Designing a nanobody against an ASCH domain-containing protein

The target is an ASCH domain-containing protein: MLYFAAVRRIARMGSMQPELSWPFEGEVFPQGLLAVVQKTVSAGEFPALTVIHDDEGDWLVSDGVHDPNDGASKLRHLHHVVDLDPSLARLATMPPGHVAWRATRYDVWTIEEWTYPDE

The starting binder is a nanobody: QLQLVESGGGLVQPGGSLRLSCEASGFNVRLFPMYWYRQAPGKQRELVAFISLVGSTNYADSVKGRFTISRDNAKNTVYLQMNSLRPEDTAIYYCVTSIFRGLRYILYWGKGTPVTVSS

The two are predicted to dock like this:
Amino acid sequence: MLYFAAVRRIARMGSMQPELSWPFEGEVFPQGLLAVVQKTVSAGEFPALTVIHDDEGDWLVSDGVHDPNDGASKLRHLHHVVDLDPSLARLATMPPGHVAWRATRYDVWTIEEWTYPDE
Amino acid sequence: QLQLVESGGGLVQPGGSLRLSCEASGFNVRLFPMYWYRQAPGKQRELVAFISLVGSTNYADSVKGRFTISRDNAKNTVYLQMNSLRPEDTAIYYCVTSIFRGLRYILYWGKGTPVTVSS
Repeated sequence: MLYFAAVRRIARMGSMQPELSWPFEGEVFPQGLLAVVQKTVSAGEFPALTVIHDDEGDWLVSDGVHDPNDGASKLRHLHHVVDLDPSLARLATMPPGHVAWRATRYDVWTIEEWTYPDE
Repeated sequence: QLQLVESGGGLVQPGGSLRLSCEASGFNVRLFPMYWYRQAPGKQRELVAFISLVGSTNYADSVKGRFTISRDNAKNTVYLQMNSLRPEDTAIYYCVTSIFRGLRYILYWGKGTPVTVSS
């Protein structure tokens, strides 16, 4: 398992890192926060069109167009992805268990509840 | 409980048409990427068609112009319209979704529906 702000929760019932837990201070993504980023987005080839903040506190950024399983996703600092696409910045206030999606980079985000299917 | 149930397969002559259906339960097809895969006897599974959360579609080169993937969100159903069928399209066709979990996407498969193209 990759190390995240969430993994640091093991000792964190008195933790020194509250800024990495949602809700984020100042409504901005913390510098240390990691996300899984689809290759097409991290390479700057396509805009981010889908962002997931899941029930476990993990973040995924994808283009929502190409098969997310057809290429390596990379673990990246989320603030770096926001630097490439500032339209992501407002999603720092999206709670866990939600997805943001849009049809194009110029559309406003639609935010909906999102959870893993029960098996 | 997550389920993907394919139907509409059968025996058809070359040049004919079939429409496959995939009824999903336990999740909303609008919020997940959806796929059709196929596996011919003795062959590896191959991606046939993909429809993204935002409605973008992609196809394997071998089926472009002949197959169309579509989605009916109200019925929670995905379709594969197969036209100009050829004997090499003979396979078991699977409805598939991609689930983001544990910082990766994994595929969840339906039971499959067999398609035979033969005189």

Numbering is sequential along each chain, without an antibody scheme. The site includes the target's loop from G64 to S73, strand residues such as L60 and W101, and a tail from W114 to E119. All three binding loops of the nanobody, CDR1 to CDR3, reach it. The structures and effects here come from prediction, and no binding has been measured. Each trial is compared with the baseline, the best design so far.

What happens with N58K in CDR2 and Y105E in CDR3? Predicted affinity decreases. Binder N58 has no stable partner, but Y105 rests against the target's L60, P68 and N69. The variant cannot be placed reliably, so we can only infer that glutamate substitutes poorly for that ring.

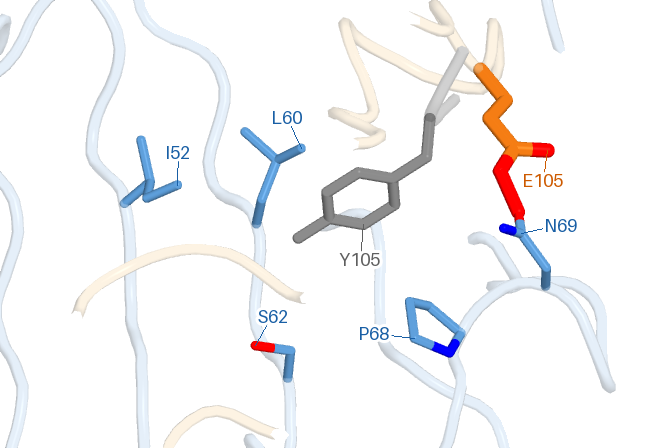
Y105E near target L60, P68 and N69, with the old side chain gray, the new one orange and target residues blue. Here and below, any dashes link polar atoms that lie close in one sampled model; only those that persist from model to model count as bonds in the text.

What if Y105I is paired with F32Y in CDR1? The design is predicted to bind worse. In the baseline, binder F32 lies against target W114. Isoleucine keeps position 105 hydrophobic but lacks a flat face. With the new arrangement uncertain, neither mutation can be singled out.

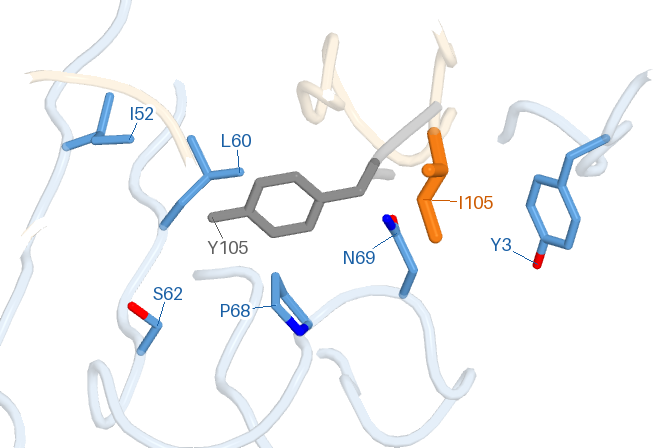
Y105I beside target L60, P68 and N69.

How does Y105L fare with L53P in CDR2? Predicted binding is much weaker. Binder L53 normally meets target W101, and proline could both shorten its reach and distort the loop. The ring at 105 also goes, though no dependable structure shows the consequences.

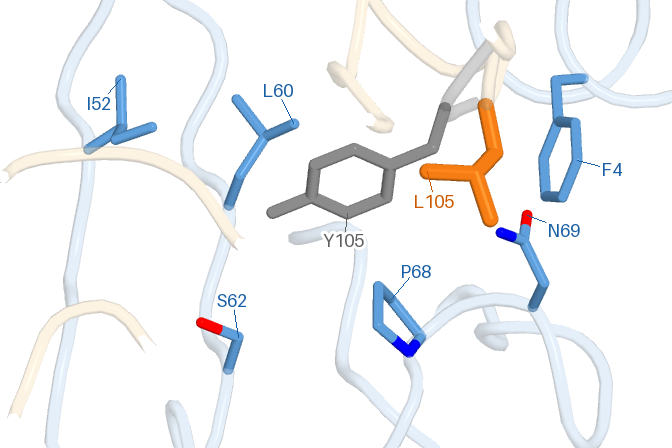
Y105L with target F4, L60, P68 and N69.

Within CDR1, what do F32D and Y35F do? Predicted affinity decreases sharply. Aspartate puts a charge where a ring met target W114, while phenylalanine lacks the hydroxyl that lets binder Y35 hydrogen-bond to target D67 and N69. Either loss could matter, and the variant's own contacts are unresolved.

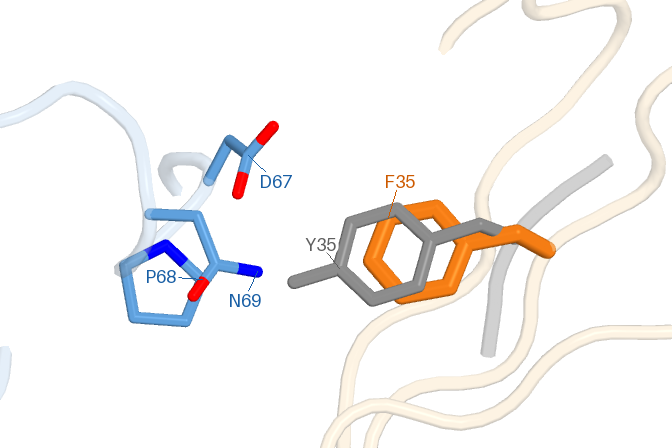
Y35F beside target D67, P68 and N69.

What about R30S in CDR1 with L107T in CDR3? The predicted effect is strongly negative, and no clear binding position emerges. Binder R30 forms a salt bridge with target E112, whereas L107 only grazes target N69. Losing the partner for E112 seems the likelier cost.

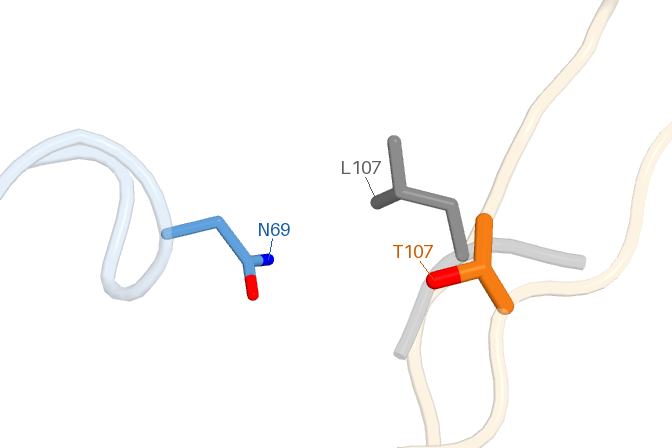
L107T near target N69, with the variant overlaid on the baseline's pose.

How do S98Y and Y105L, both in CDR3, work together? The pair is computed to be highly unfavorable. The binder's small S98 hydrogen-bonds to target N69, which Y105 also touches. Tyrosine at 98 may crowd that spot, although the prediction is too uncertain to show a clash.

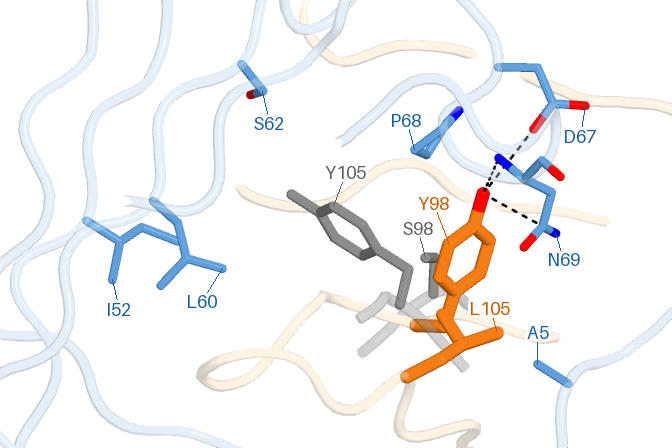
S98Y and Y105L around target L60, D67, P68 and N69.

What comes of larger side chains, F32W in CDR1 and S56Y in CDR2? Predicted binding is weaker. The original residues sit against target W114 and V65, respectively. Perhaps the added bulk does not fit, but there is no trustworthy geometry to check.

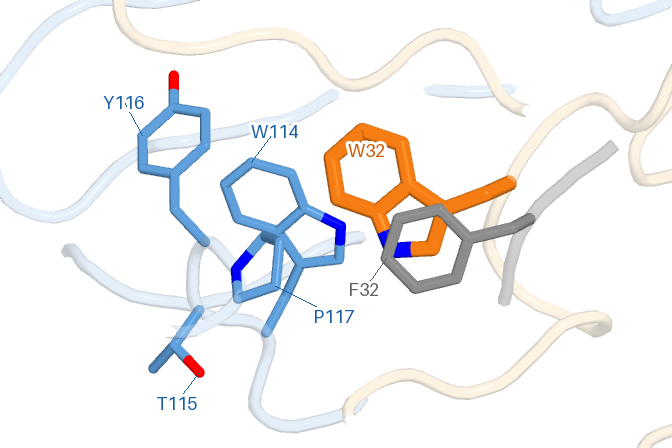
F32W beside target W114, T115, Y116 and P117.

Where does S52A in CDR2 lead when joined to Y105L? Predicted affinity decreases. Binder S52 touches target V65 and hydrogen-bonds to the backbone of G64. Alanine's side chain cannot make that bond, but the complex is poorly defined, and this loss cannot be separated from that of Y105.

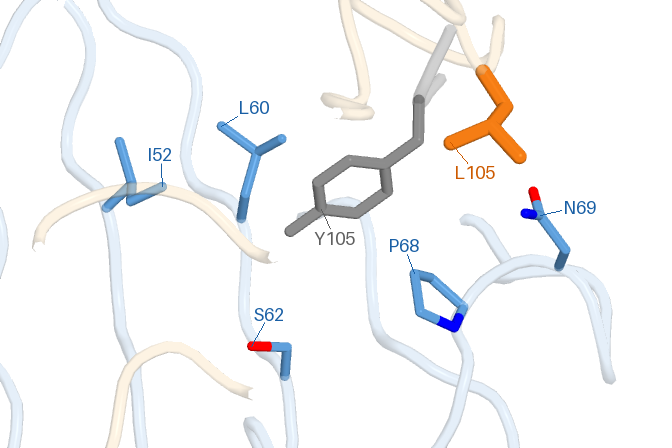
Y105L near target I52, L60, P68 and N69.

What if two serines change, through S56N and S98D? This variant is predicted to bind far worse, with no settled placement. The serines contact target V65 and N69, respectively. Aspartate at 98 would bring negative charge toward an already acidic loop, which suggests repulsion.

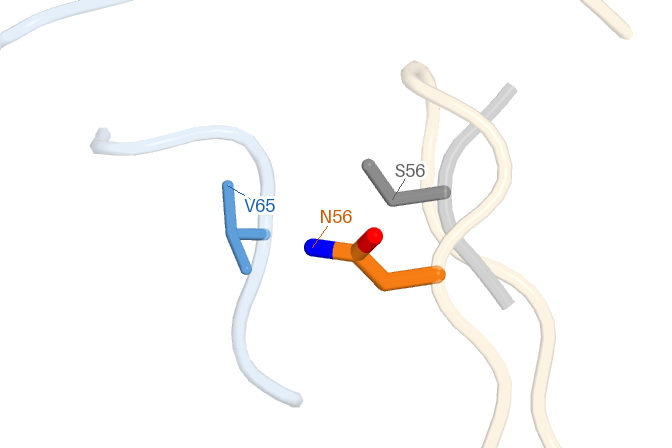
S56N next to target V65.

How does CDR2 respond to F50N and V54E? The predicted effect is large and negative. Binder F50 spans target V65 through P68, while V54 brushes target G64, V65 and R102. The new contacts are unknown, but two polar replacements plausibly sacrifice useful hydrophobic surface.

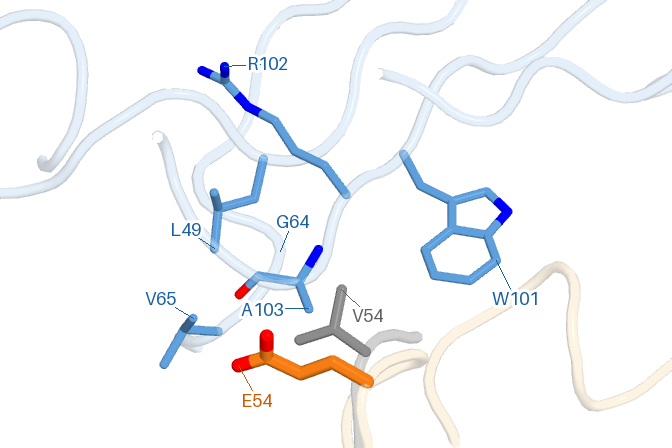
V54E overlaid on the baseline's pose, near target L49, G64, V65, W101 and R102.

What would you expect from Y35R with S98G? Predicted affinity decreases greatly. Arginine might seem a natural partner for target D67, yet no reliable structure supports that pairing. Both original side chains hydrogen-bond to this target loop, so their fit may matter more than opposite charge.

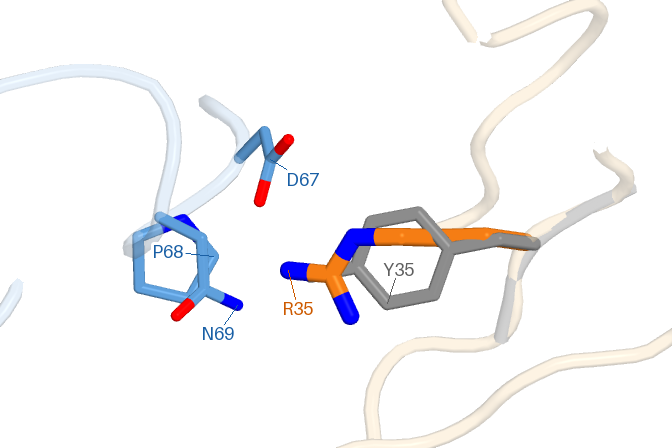
Y35R laid onto the baseline's pose beside target D67, P68 and N69.

And L53I with S98E? Predicted binding is far weaker. Isoleucine changes the branching next to target W101, and glutamate replaces the serine bonded to target N69. A longer, acidic residue may suit that loop poorly, though where this variant sits remains unclear.

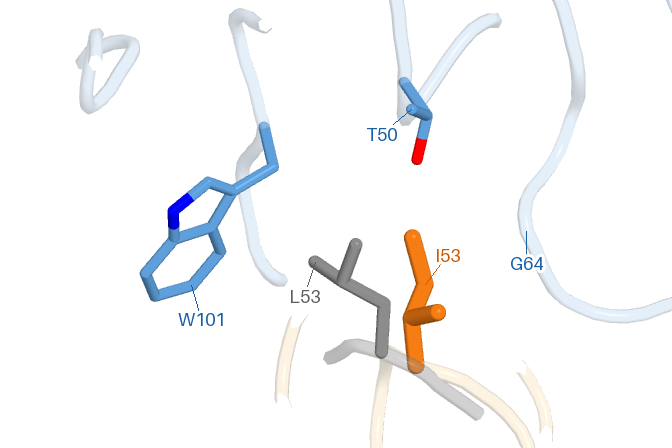
L53I among target T50, G64 and W101.

What follows from L53M with G102S in CDR3? Predicted affinity increases, and both mutations enter the baseline. Binder M53 retains target W101 and also reaches target V99. Where glycine only skimmed target Y116, S102 hydrogen-bonds to target E56 through both backbone and side chain. Elsewhere, binder F100 gains contact with target D58 but loses its backbone bond to Y116, and binder F50 and S52 lose touch with target V65. Either flexible hydrophobic reach or the new bonds could explain the gain.

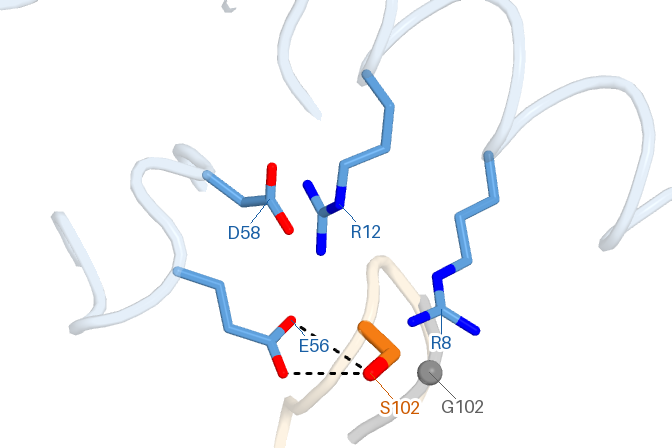
G102S with target R8, R12, E56 and D58.

On this baseline, what do R30H in CDR1 and I99V in CDR3 bring? The predicted effect is positive, so both are kept. Histidine trades the salt bridge to target E112 for a hydrogen bond. Binder V99 meets target Y116 and P117, where the baseline's I99 meets only P117. Binder R101 gains a salt bridge to target D118, and binder M53 reaches target T50, although S102 loses its backbone bond. The benefit may be spread across several small adjustments.

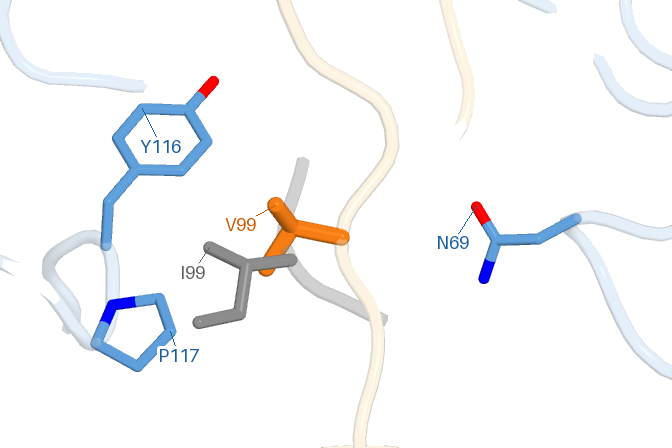
I99V beside target N69, Y116 and P117.

How about N58T in CDR2 and L103G in CDR3? The combination is computed to be unfavorable. Neither residue at 58 holds a lasting contact. Binder L103, however, leans on target Y3 and V7, while glycine just skims target F4. Lost hydrophobic contact is the likely explanation.

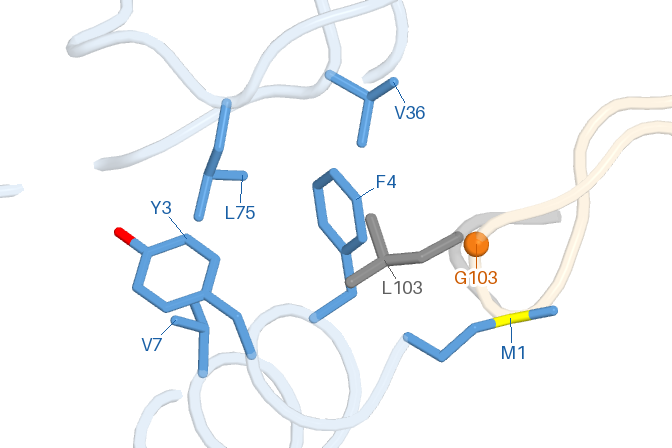
L103G near target Y3, F4 and V7.

What happens when two tyrosines become asparagines, Y35N and Y105N? The design is predicted to bind worse. Binder Y35 presses against target D67 and hydrogen-bonds to it, but N35 hardly reaches it. Binder N105 keeps contact with target N69 and adds a bond to its backbone, while binder F100 and L103 lose target L60 and Y3, respectively. New hydrogen bonding apparently does not repay these losses.

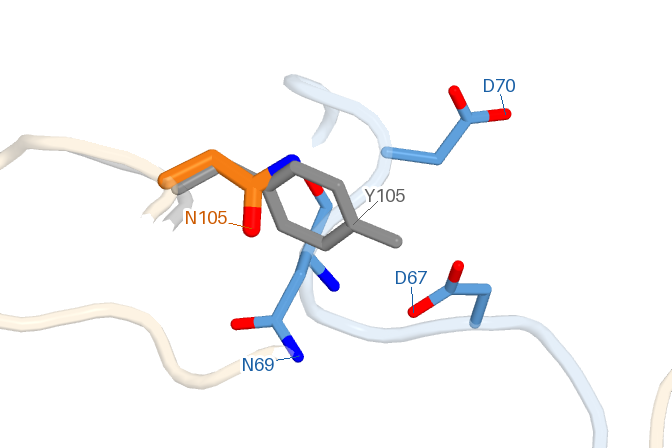
Y105N beside target D67, N69 and D70.

What does F32Y do in the company of L107E in CDR3? Predicted binding is stronger, and both join the baseline. Binder Y32 preserves the ring's contacts with target W114 and P117 and adds a hydrogen bond to the backbone of T115. Position 107 has no regular partner before or after, so contacts do not explain its role. Binder N58 gains a bond to the backbone of target V65, S98 now bonds to target N69 through its own backbone, and R101 loses its bridge to target D118. Since F32Y also appeared with Y105I, that earlier decline may reflect losing Y105, though the baselines differ.

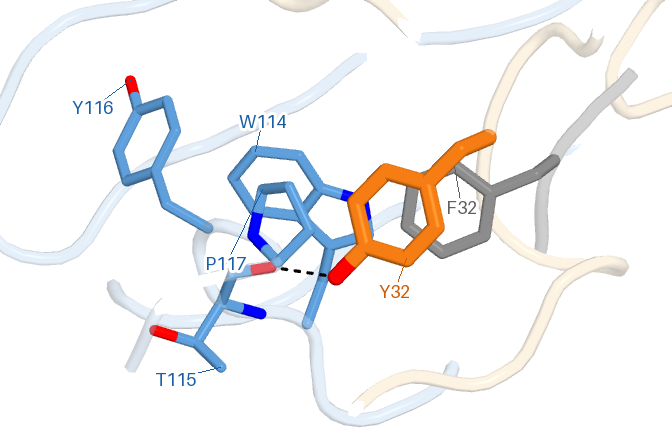
F32Y with target W114, T115, Y116 and P117.

How do S98D and Y105L fare in this setting? Predicted affinity decreases. Binder D98 still hydrogen-bonds to target N69, but sits close to the negative charge of target D67. Binder L105 keeps target N69 and loses the tyrosine's contact with G71. Repulsion and reduced coverage may both contribute, despite a new contact between binder F100 and target S73.

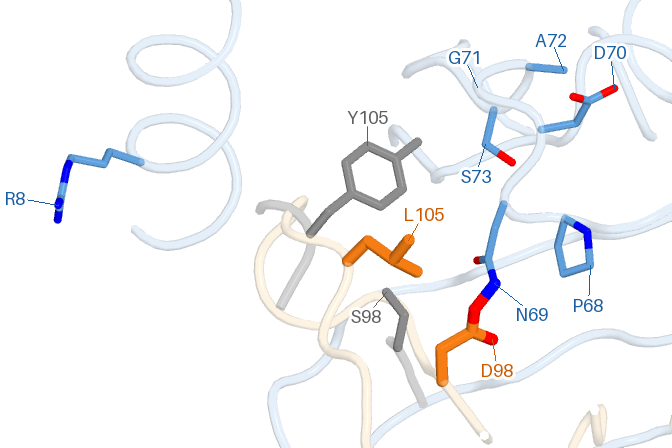
S98D and Y105L near target P68, N69, D70 and G71.

The best design carries R30H, F32Y, L53M, I99V, G102S and L107E. It is predicted to bind far better than the start, with a confidently modelled interface.

Its sequence is: QLQLVESGGGLVQPGGSLRLSCEASGFNVHLYPMYWYRQAPGKQRELVAFISMVGSTNYADSVKGRFTISRDNAKNTVYLQMNSLRPEDTAIYYCVTSVFRSLRYIEYWGKGTPVTVSS

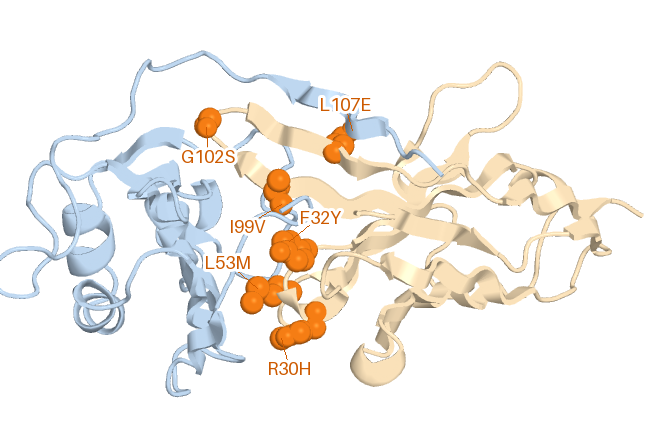
The final complex, with the target pale blue, the binder pale orange and side chains that differ from the start as orange spheres.

What, then, does this target want? Along its loop from G64 to G71, the predictions favor binder aromatics at 35, 50 and 105, with small hydrogen-bonding serines at 52 and 98. Toward the target's tail, they favor binder Y32 for its ring and hydroxyl, a compact hydrophobic V99, and H30 as a partner for target E112. The target's strands are met by the binder's hydrophobic M53, V54, F100 and L103, while binder R101 pairs with target E56 and E119.

The predictions disfavor acidic or bulky residues at binder position 98, replacing the tyrosines at 35 and 105, and stripping hydrophobic side chains from the interface. Because every mutation was tried with a partner, these preferences remain inferences about the individual positions.